Client: What are the target and the starting design?

Consultant: The target is a RidA family protein from Nocardiaceae, and the binder is a nanobody, numbered sequentially along its chain. All structures and binding outcomes here are predictions from modelled interfaces, not measurements.

Client: These are the sequences.

Target: MNIDRRITLPQVRAADRMCGTTPGLRVGPFVYVSGVVGTLDDGSLVAEDAGTQARQALANAIAVVNQLGGSAADVVRTRVYLASMDDVAAVASAHQAVFGDHLPSCGAFVQVAGLYRGARVEIECDAVVIA

Starting nanobody: QVKLEESGGGLVQAGGSLRLSCAASGSLSSFFYVGWFRQAPGKEREFVADIFIQTGGTYYADSVKGRFTIYRDNYKNTVYLQMNSLKPEDTAVYYCNAVGLNGTQHYWGQGTQVTVSS

The predicted pose of the binder on its target:
């Protein structure tokens, strides 16, 4: 069996086609999820507050991990981009609800000058799926 | 065909308690989150609490932390919201909300009225 191909999800989002990115890809056990914001299927942000946006962004990111054969338990790293450090406590609480004490990921929370579509939080993640 | 059925609402005096239930028509494992939003007349819907199904991790709005507790029963496919130390400001229609495994599909119950009298 030849398995050294990379698996790339379709560029179904307009931004992916414009930028040359994919929602996610897998090479062997390694899963990489492009940055996502807390949007619904119609592209609108789920809410104005950062905590609710983070909850949705985490759901969107983990859904990509699931499409690539992993689960939240396989996530090893998140990178969290904030529009303002004023939001860090709310976003961290949402992150802790997913990962908590028993599935902690590596992570970084960083303020940036601006985010896609004016979002308050954007999250990318990596997972390692041991099959 | 996902259905969420709320129950347990009603009238209660300030300082009292109620427990809301949200029964799912299928397994809770079909969802990332199950939780509660509420809406008072003339106000926007606001998040209350949820539970991330895979880990059992919980997240609460600041206005309810320490007073409300969310928990689940996987055998009954039901999520509960225990509401203690209720205040008149908690008066609202409470909606069960679930987020499906595709990440973006939200399911909503019909709502159950909670009224807290002073």
């Amino acid at each position: 069996m030849n398995i050294d191909r990379r698996i790339t999800l379709p560029q179904v989002r307009a931004a992916d086609r414009m930028c040359g990115t994919t929602p996610g890809l897998r090479v062997g056990p390694f899963v990489y999820v492009s940055g996502v914001v807390g949007t619904l299927d119609d592209g609108s942000l789920v809410a104005e507050d950062a905590g609710t946006q983070a909850r949705q962004a985490l759901a969107n990111a983990i859904a990509v991990v699931n499409q690539l054969g992993g689960s939240a338990a396989d996530v090893v790293r998140t990178r969290v981009y904030l529009a303002s450090m004023d939001d860090v406590a709310a976003v961290a609480s949402a992150h802790q609800a997913v990962f908590g004490d028993h599935l902690p990921s590596c992570g970084a929370f960083v303020q940036v000058a601006g985010l896609y579509r004016g979002a308050r939080v954007e999250i990318e993640c990596d997972a390692v799926v041991i099959a | 065909q996902v259905k969420l059925e709320e129950s347990g609402g009603g009238l209660v005096q300030a300082g009292g308690s109620l427990r809301l239930s949200c029964a799912a028509s299928g397994s809770l494992s079909s969802f990332f989150y199950v939780g509660w939003f509420r809406q008072a007349p003339g106000k926007e819907r606001e998040f209350v609490a949820d539970i991330f199904i895979q880990t059992g991790g919980t997240y609460y709005a600041d206005s309810v932390k320490g007073r409300f507790t969310i928990y689940r029963d996987n055998y009954k496919n039901t999520v509960y919201l225990q509401m203690n130390s209720l205040k008149p400001e908690d008066t609202a229609v409470y909606y069960c909300n679930a987020v499906g495994l595709n990440g973006t599909q939200h399911y909503w119950g019909q709502g159950t009225q909670v009224t807290v009298s002073s």

How does it sit?

Consultant: Mostly against target helices. The binder's Tyr33, Phe47, Asp50 and Tyr59 surround target Arg55, with Asp50 forming a salt bridge. Binder Phe32 and Phe52 cover a hydrophobic patch around target Ile62, while CDR3 reaches target Asp41 and Gln56. This design is our initial reference.

Client: What does tyrosine in place of the binder's Leu101 do?

Consultant: Predicted affinity decreases. This CDR3 leucine only grazes target Ala63 and Asn66, yet with tyrosine no reliable pose emerges. Such light contacts don't explain the loss.

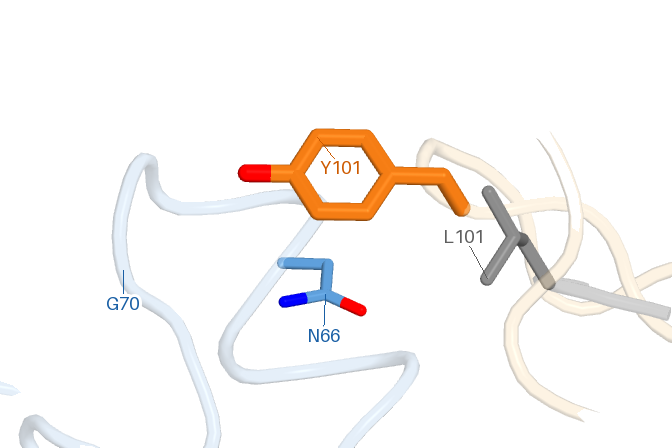
Tyrosine in place of Leu101 near target Asn66 and Gly70, with the old side chain gray, the new one orange and target residues blue. In every panel, a dashed line is a polar contact in that particular model; the description keeps to bonds found in a majority of the models.

Client: And leucine in place of Phe52, in CDR2?

Consultant: That variant is predicted to bind more weakly, with its placement uncertain. The ring rests against target Ile62, Ala72 and Val98, and leucine may be too small to span them.

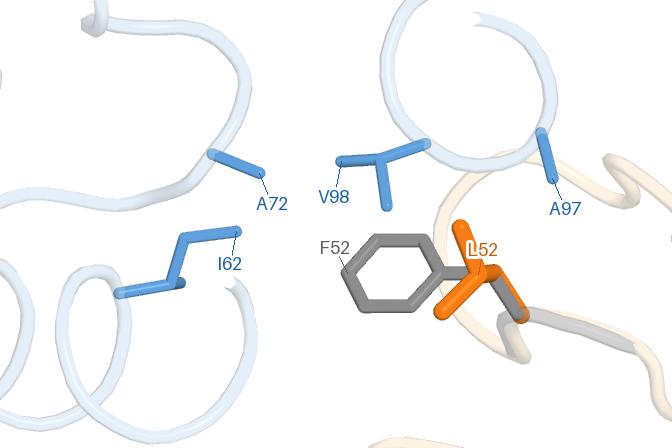
Leucine in place of Phe52, overlaid on the reference pose by target Ile62, Ala72, Ala97 and Val98.

Client: What about alanine in place of Tyr33, in CDR1?

Consultant: Predicted affinity is about unchanged, so the reference stays. Tyrosine lies against target Arg55 and Ala59 and hydrogen-bonds to the Arg55 backbone. Alanine hardly reaches Arg55, suggesting those contacts are dispensable.

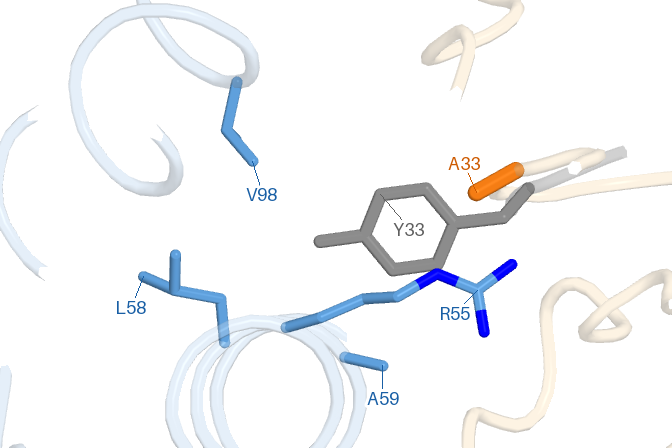
Alanine in place of Tyr33, with target Arg55, Leu58, Ala59 and Val98.

Client: Suppose the step is alanine in place of Leu101?

Consultant: Weaker binding is predicted, without a dependable pose. Since both smaller and larger side chains fare worse, leucine may help shape its own loop.

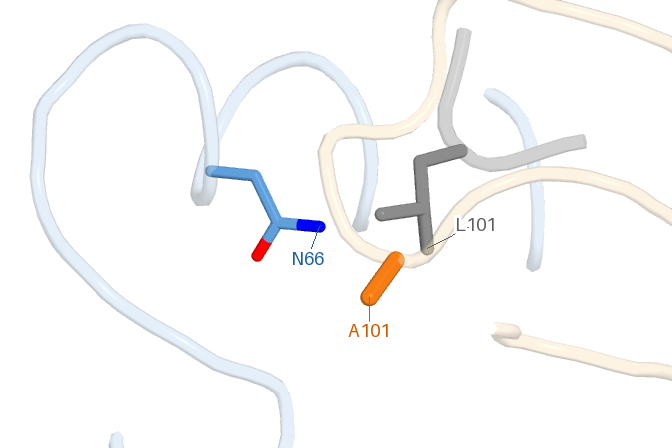
Alanine in place of Leu101, beside target Asn66.

Client: How does glutamine in place of Tyr33 fare?

Consultant: Predicted affinity decreases, and the binder finds no convincing position. Alanine is tolerated, so the trouble may be adding a flexible polar group by target Ala59 rather than losing the ring.

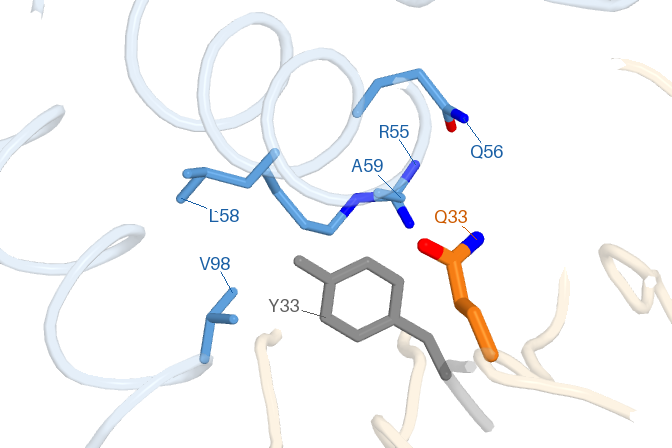
Glutamine in place of Tyr33, with target Arg55, Gln56, Leu58, Ala59 and Val98.

Client: What comes of glutamate in place of Gln54, in CDR2?

Consultant: Predicted affinity increases greatly. Glutamine hydrogen-bonds to the backbone of target Ala72. Glutamate keeps that bond, nestles against Ala72, and adds bonds to Ser71 and the Ala73 backbone. A carboxylate probably suits this helix start, where backbone NH groups are exposed. This becomes the reference.

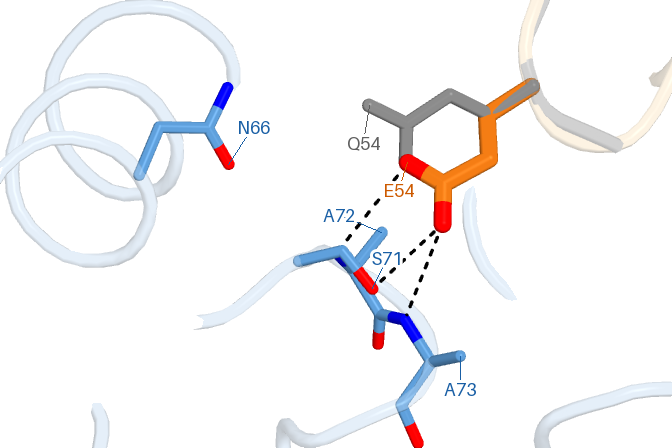
Glutamate in place of Gln54, with target Asn66, Ser71, Ala72 and Ala73.

Client: On that reference, lysine in place of Tyr33?

Consultant: It is predicted to bind far more weakly. Tyrosine here contacts target Arg55, Ala59 and Val98. Lysine keeps Ala59 but turns to hydrogen-bond with Gln56, and the pose shifts. A positive charge near Arg55 is plausibly unwelcome.

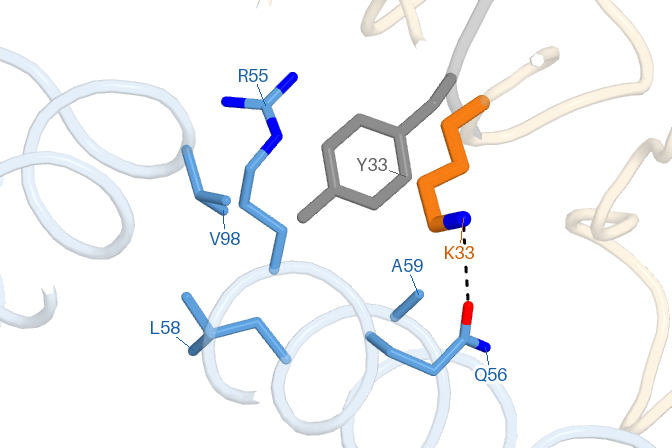
Lysine in place of Tyr33, with target Arg55, Gln56, Leu58, Ala59 and Val98.

Client: And the opposite charge, glutamate in place of Tyr33?

Consultant: Predicted affinity decreases sharply, and no trustworthy pose remains. With both charges disfavored, the likelier problem is burying a polar group where the ring meets nonpolar surface.

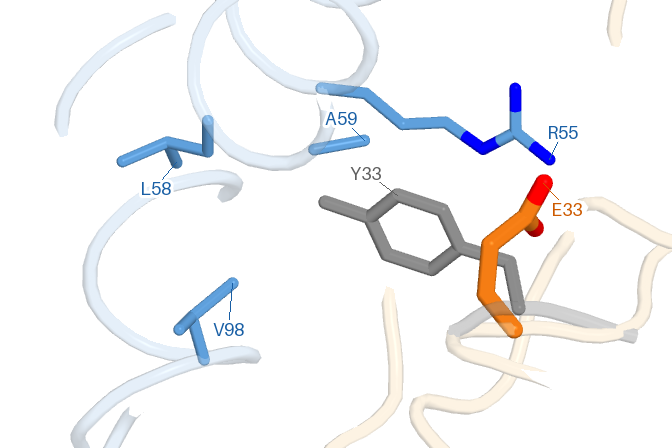
Glutamate in place of Tyr33, overlaid on the reference pose by target Arg55, Leu58, Ala59 and Val98.

Client: What about leucine in place of Tyr59, in CDR2?

Consultant: The variant is predicted to bind more tightly and becomes the reference. Leucine retains tyrosine's contacts with target Ser93 and Ala94 but gives up Gly51, while binder Thr55 loses its bond to the target's Ala97 backbone. A compact hydrophobe may fit better, though the contacts don't show why.

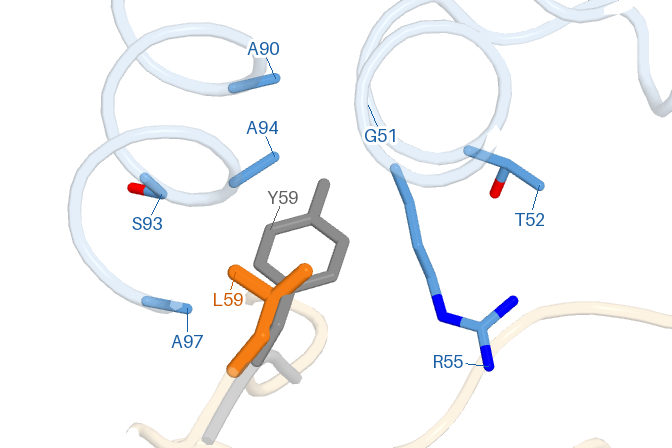
Leucine in place of Tyr59, with target Gly51, Thr52, Arg55, Ala90, Ser93, Ala94 and Ala97.

Client: Does serine in place of the binder's Thr55 matter?

Consultant: Predicted affinity holds roughly steady, and the reference keeps threonine. In CDR2, threonine hydrogen-bonds to the backbone of target Val98; serine bonds to both Ala97 and Val98. Their shared hydroxyl seems to be enough.

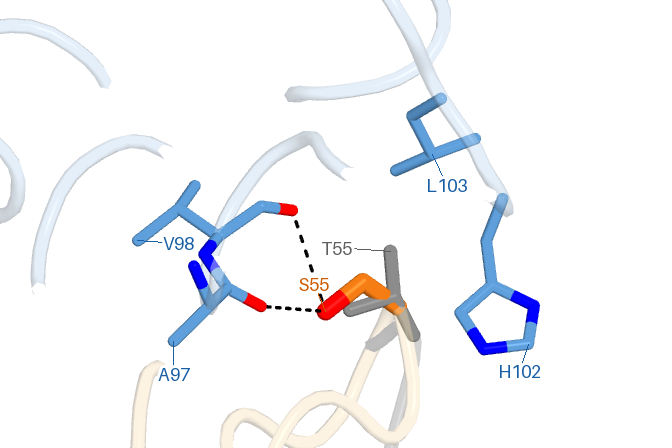
Serine in place of Thr55, with target Ala97, Val98, His102 and Leu103.

Client: How about glutamate in place of Asp50, also in CDR2?

Consultant: Much weaker binding is predicted. The salt bridge with target Arg55 survives, but binder Tyr33 loses its Arg55 backbone bond and its contact with target Ala59. The extra methylene may push neighboring residues out of register.

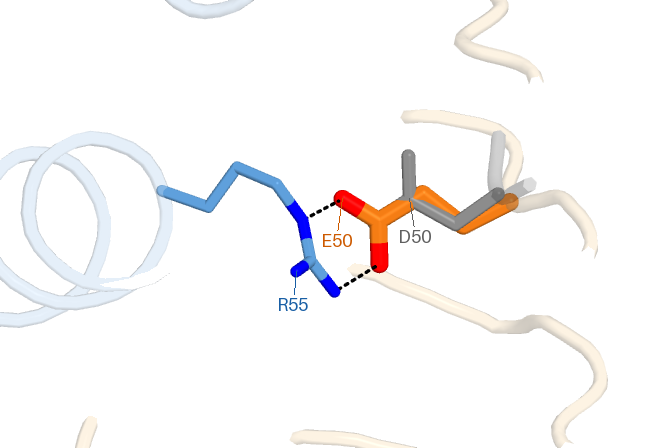
Glutamate in place of Asp50, beside target Arg55.

Client: What does glutamine in place of Tyr33 do on this reference?

Consultant: Predicted affinity decreases steeply. Glutamine only skims target Arg55 and Ala59 and lacks tyrosine's Val98 contact, while binder Phe52 leaves target Ile62. This again suggests a poor site for a flexible polar chain.

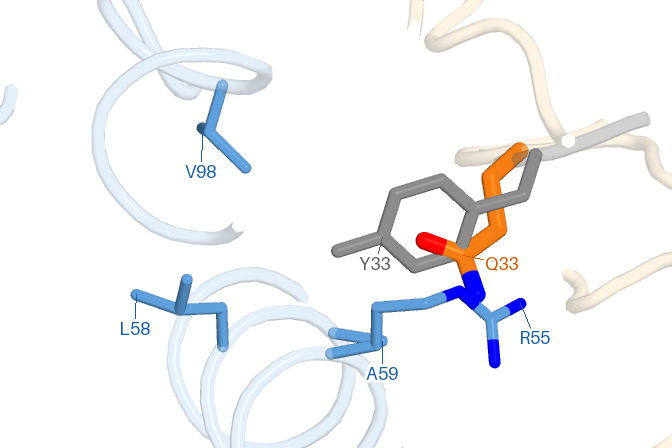
Glutamine in place of Tyr33, with target Arg55, Leu58, Ala59 and Val98.

Client: And phenylalanine in place of Leu101?

Consultant: That is predicted to bind much more weakly. The ring leans on target Asn66, which leucine only brushes, but binder Phe52 loses target Ile62. As with tyrosine and alanine, a poorer fit for the loop is possible.

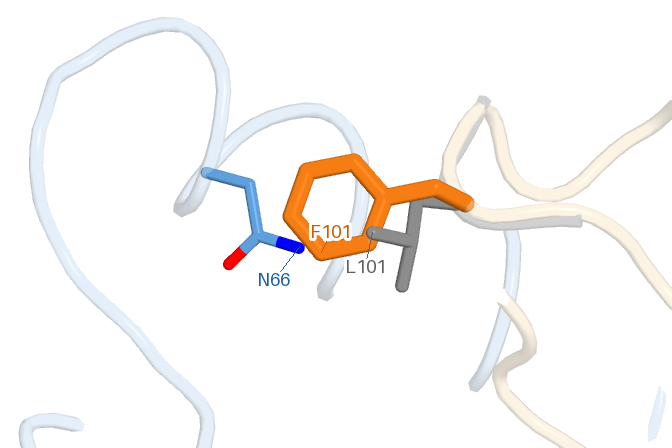
Phenylalanine in place of Leu101, beside target Asn66.

Client: What happens with phenylalanine in place of Tyr33?

Consultant: Predicted affinity is essentially level, so tyrosine stays. The ring still covers target Arg55, Ala59 and Val98, and the backbone hydrogen bond it gives up appears to contribute little.

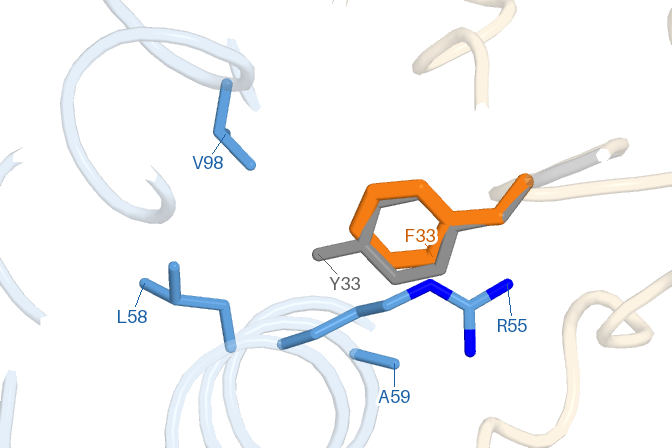
Phenylalanine in place of Tyr33, with target Arg55, Leu58, Ala59 and Val98.

Client: Suppose the mutation is glycine in place of Glu54?

Consultant: There is a large decrease in predicted affinity. Glycine makes no lasting target contact, forfeiting the bonds to Ser71, Ala72 and Ala73. That supports the carboxylate's role as an anchor, though added loop flexibility could also hurt.

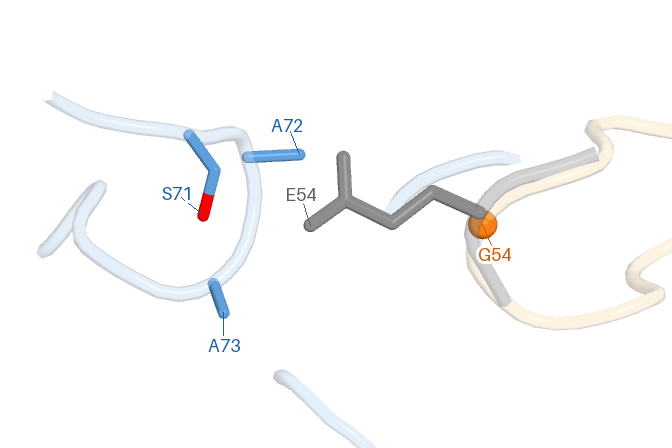
Glycine in place of Glu54, with target Ser71, Ala72 and Ala73.

Client: And aspartate in place of Gly103, in CDR3?

Consultant: Predicted affinity increases, making this the reference. Glycine's backbone hydrogen-bonds to target Gln56, whereas aspartate merely skirts target Asp41. Binder Thr104 takes over the Gln56 bond, and binder Phe32 trades target Ala63 and Asn66 for Leu58 and Val98. The gain may come from this resettling rather than from aspartate's own contacts.

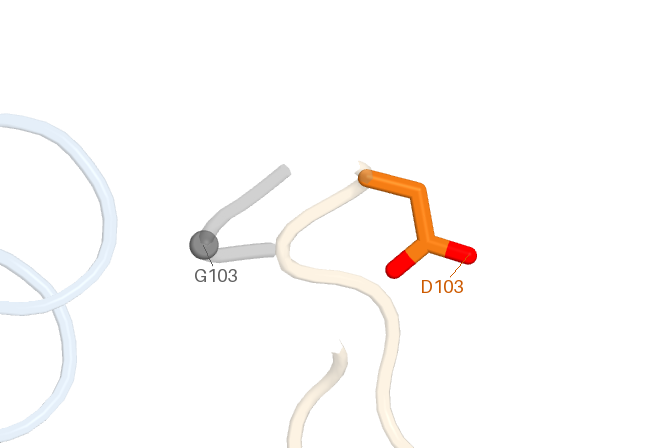
Aspartate in place of Gly103, with the old binder overlaid on the new pose and no target residue near enough to draw.

Client: Which design is best overall?

Consultant: The one carrying Glu54, Leu59 and Asp103. It is predicted to bind far more tightly than the start, with a confidently modelled interface.

Final nanobody: QVKLEESGGGLVQAGGSLRLSCAASGSLSSFFYVGWFRQAPGKEREFVADIFIETGGTLYADSVKGRFTIYRDNYKNTVYLQMNSLKPEDTAVYYCNAVGLNDTQHYWGQGTQVTVSS

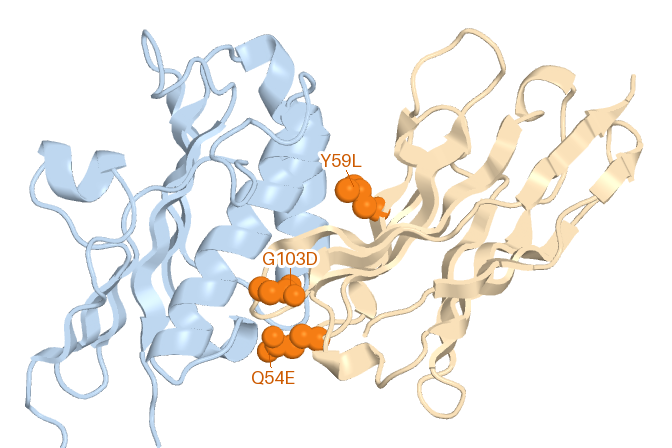
The final complex, with the target pale blue, the binder pale orange and the changed side chains as orange spheres.

Client: So what does this target want from a binder?

Consultant: The predictions favor glutamate at binder position 54, facing target Ser71 through Ala73, and a short aspartate at 50 to pair with target Arg55. Binder Phe32 and Phe52 cover the hydrophobic surface around target Val98, whose backbone accepts a bond from a small hydroxyl side chain at 55. Leucine is preferred at 59 and 101, and aspartate at 103, with binder residues 104 to 106 hydrogen-bonding to target Asp41, Gln56 and Asn60. Binder position 33 tolerates tyrosine, phenylalanine or alanine. The predictions argue against charges or glutamine there, a longer acid at 50, leucine at 52, glycine at 54, and aromatics or alanine at 101.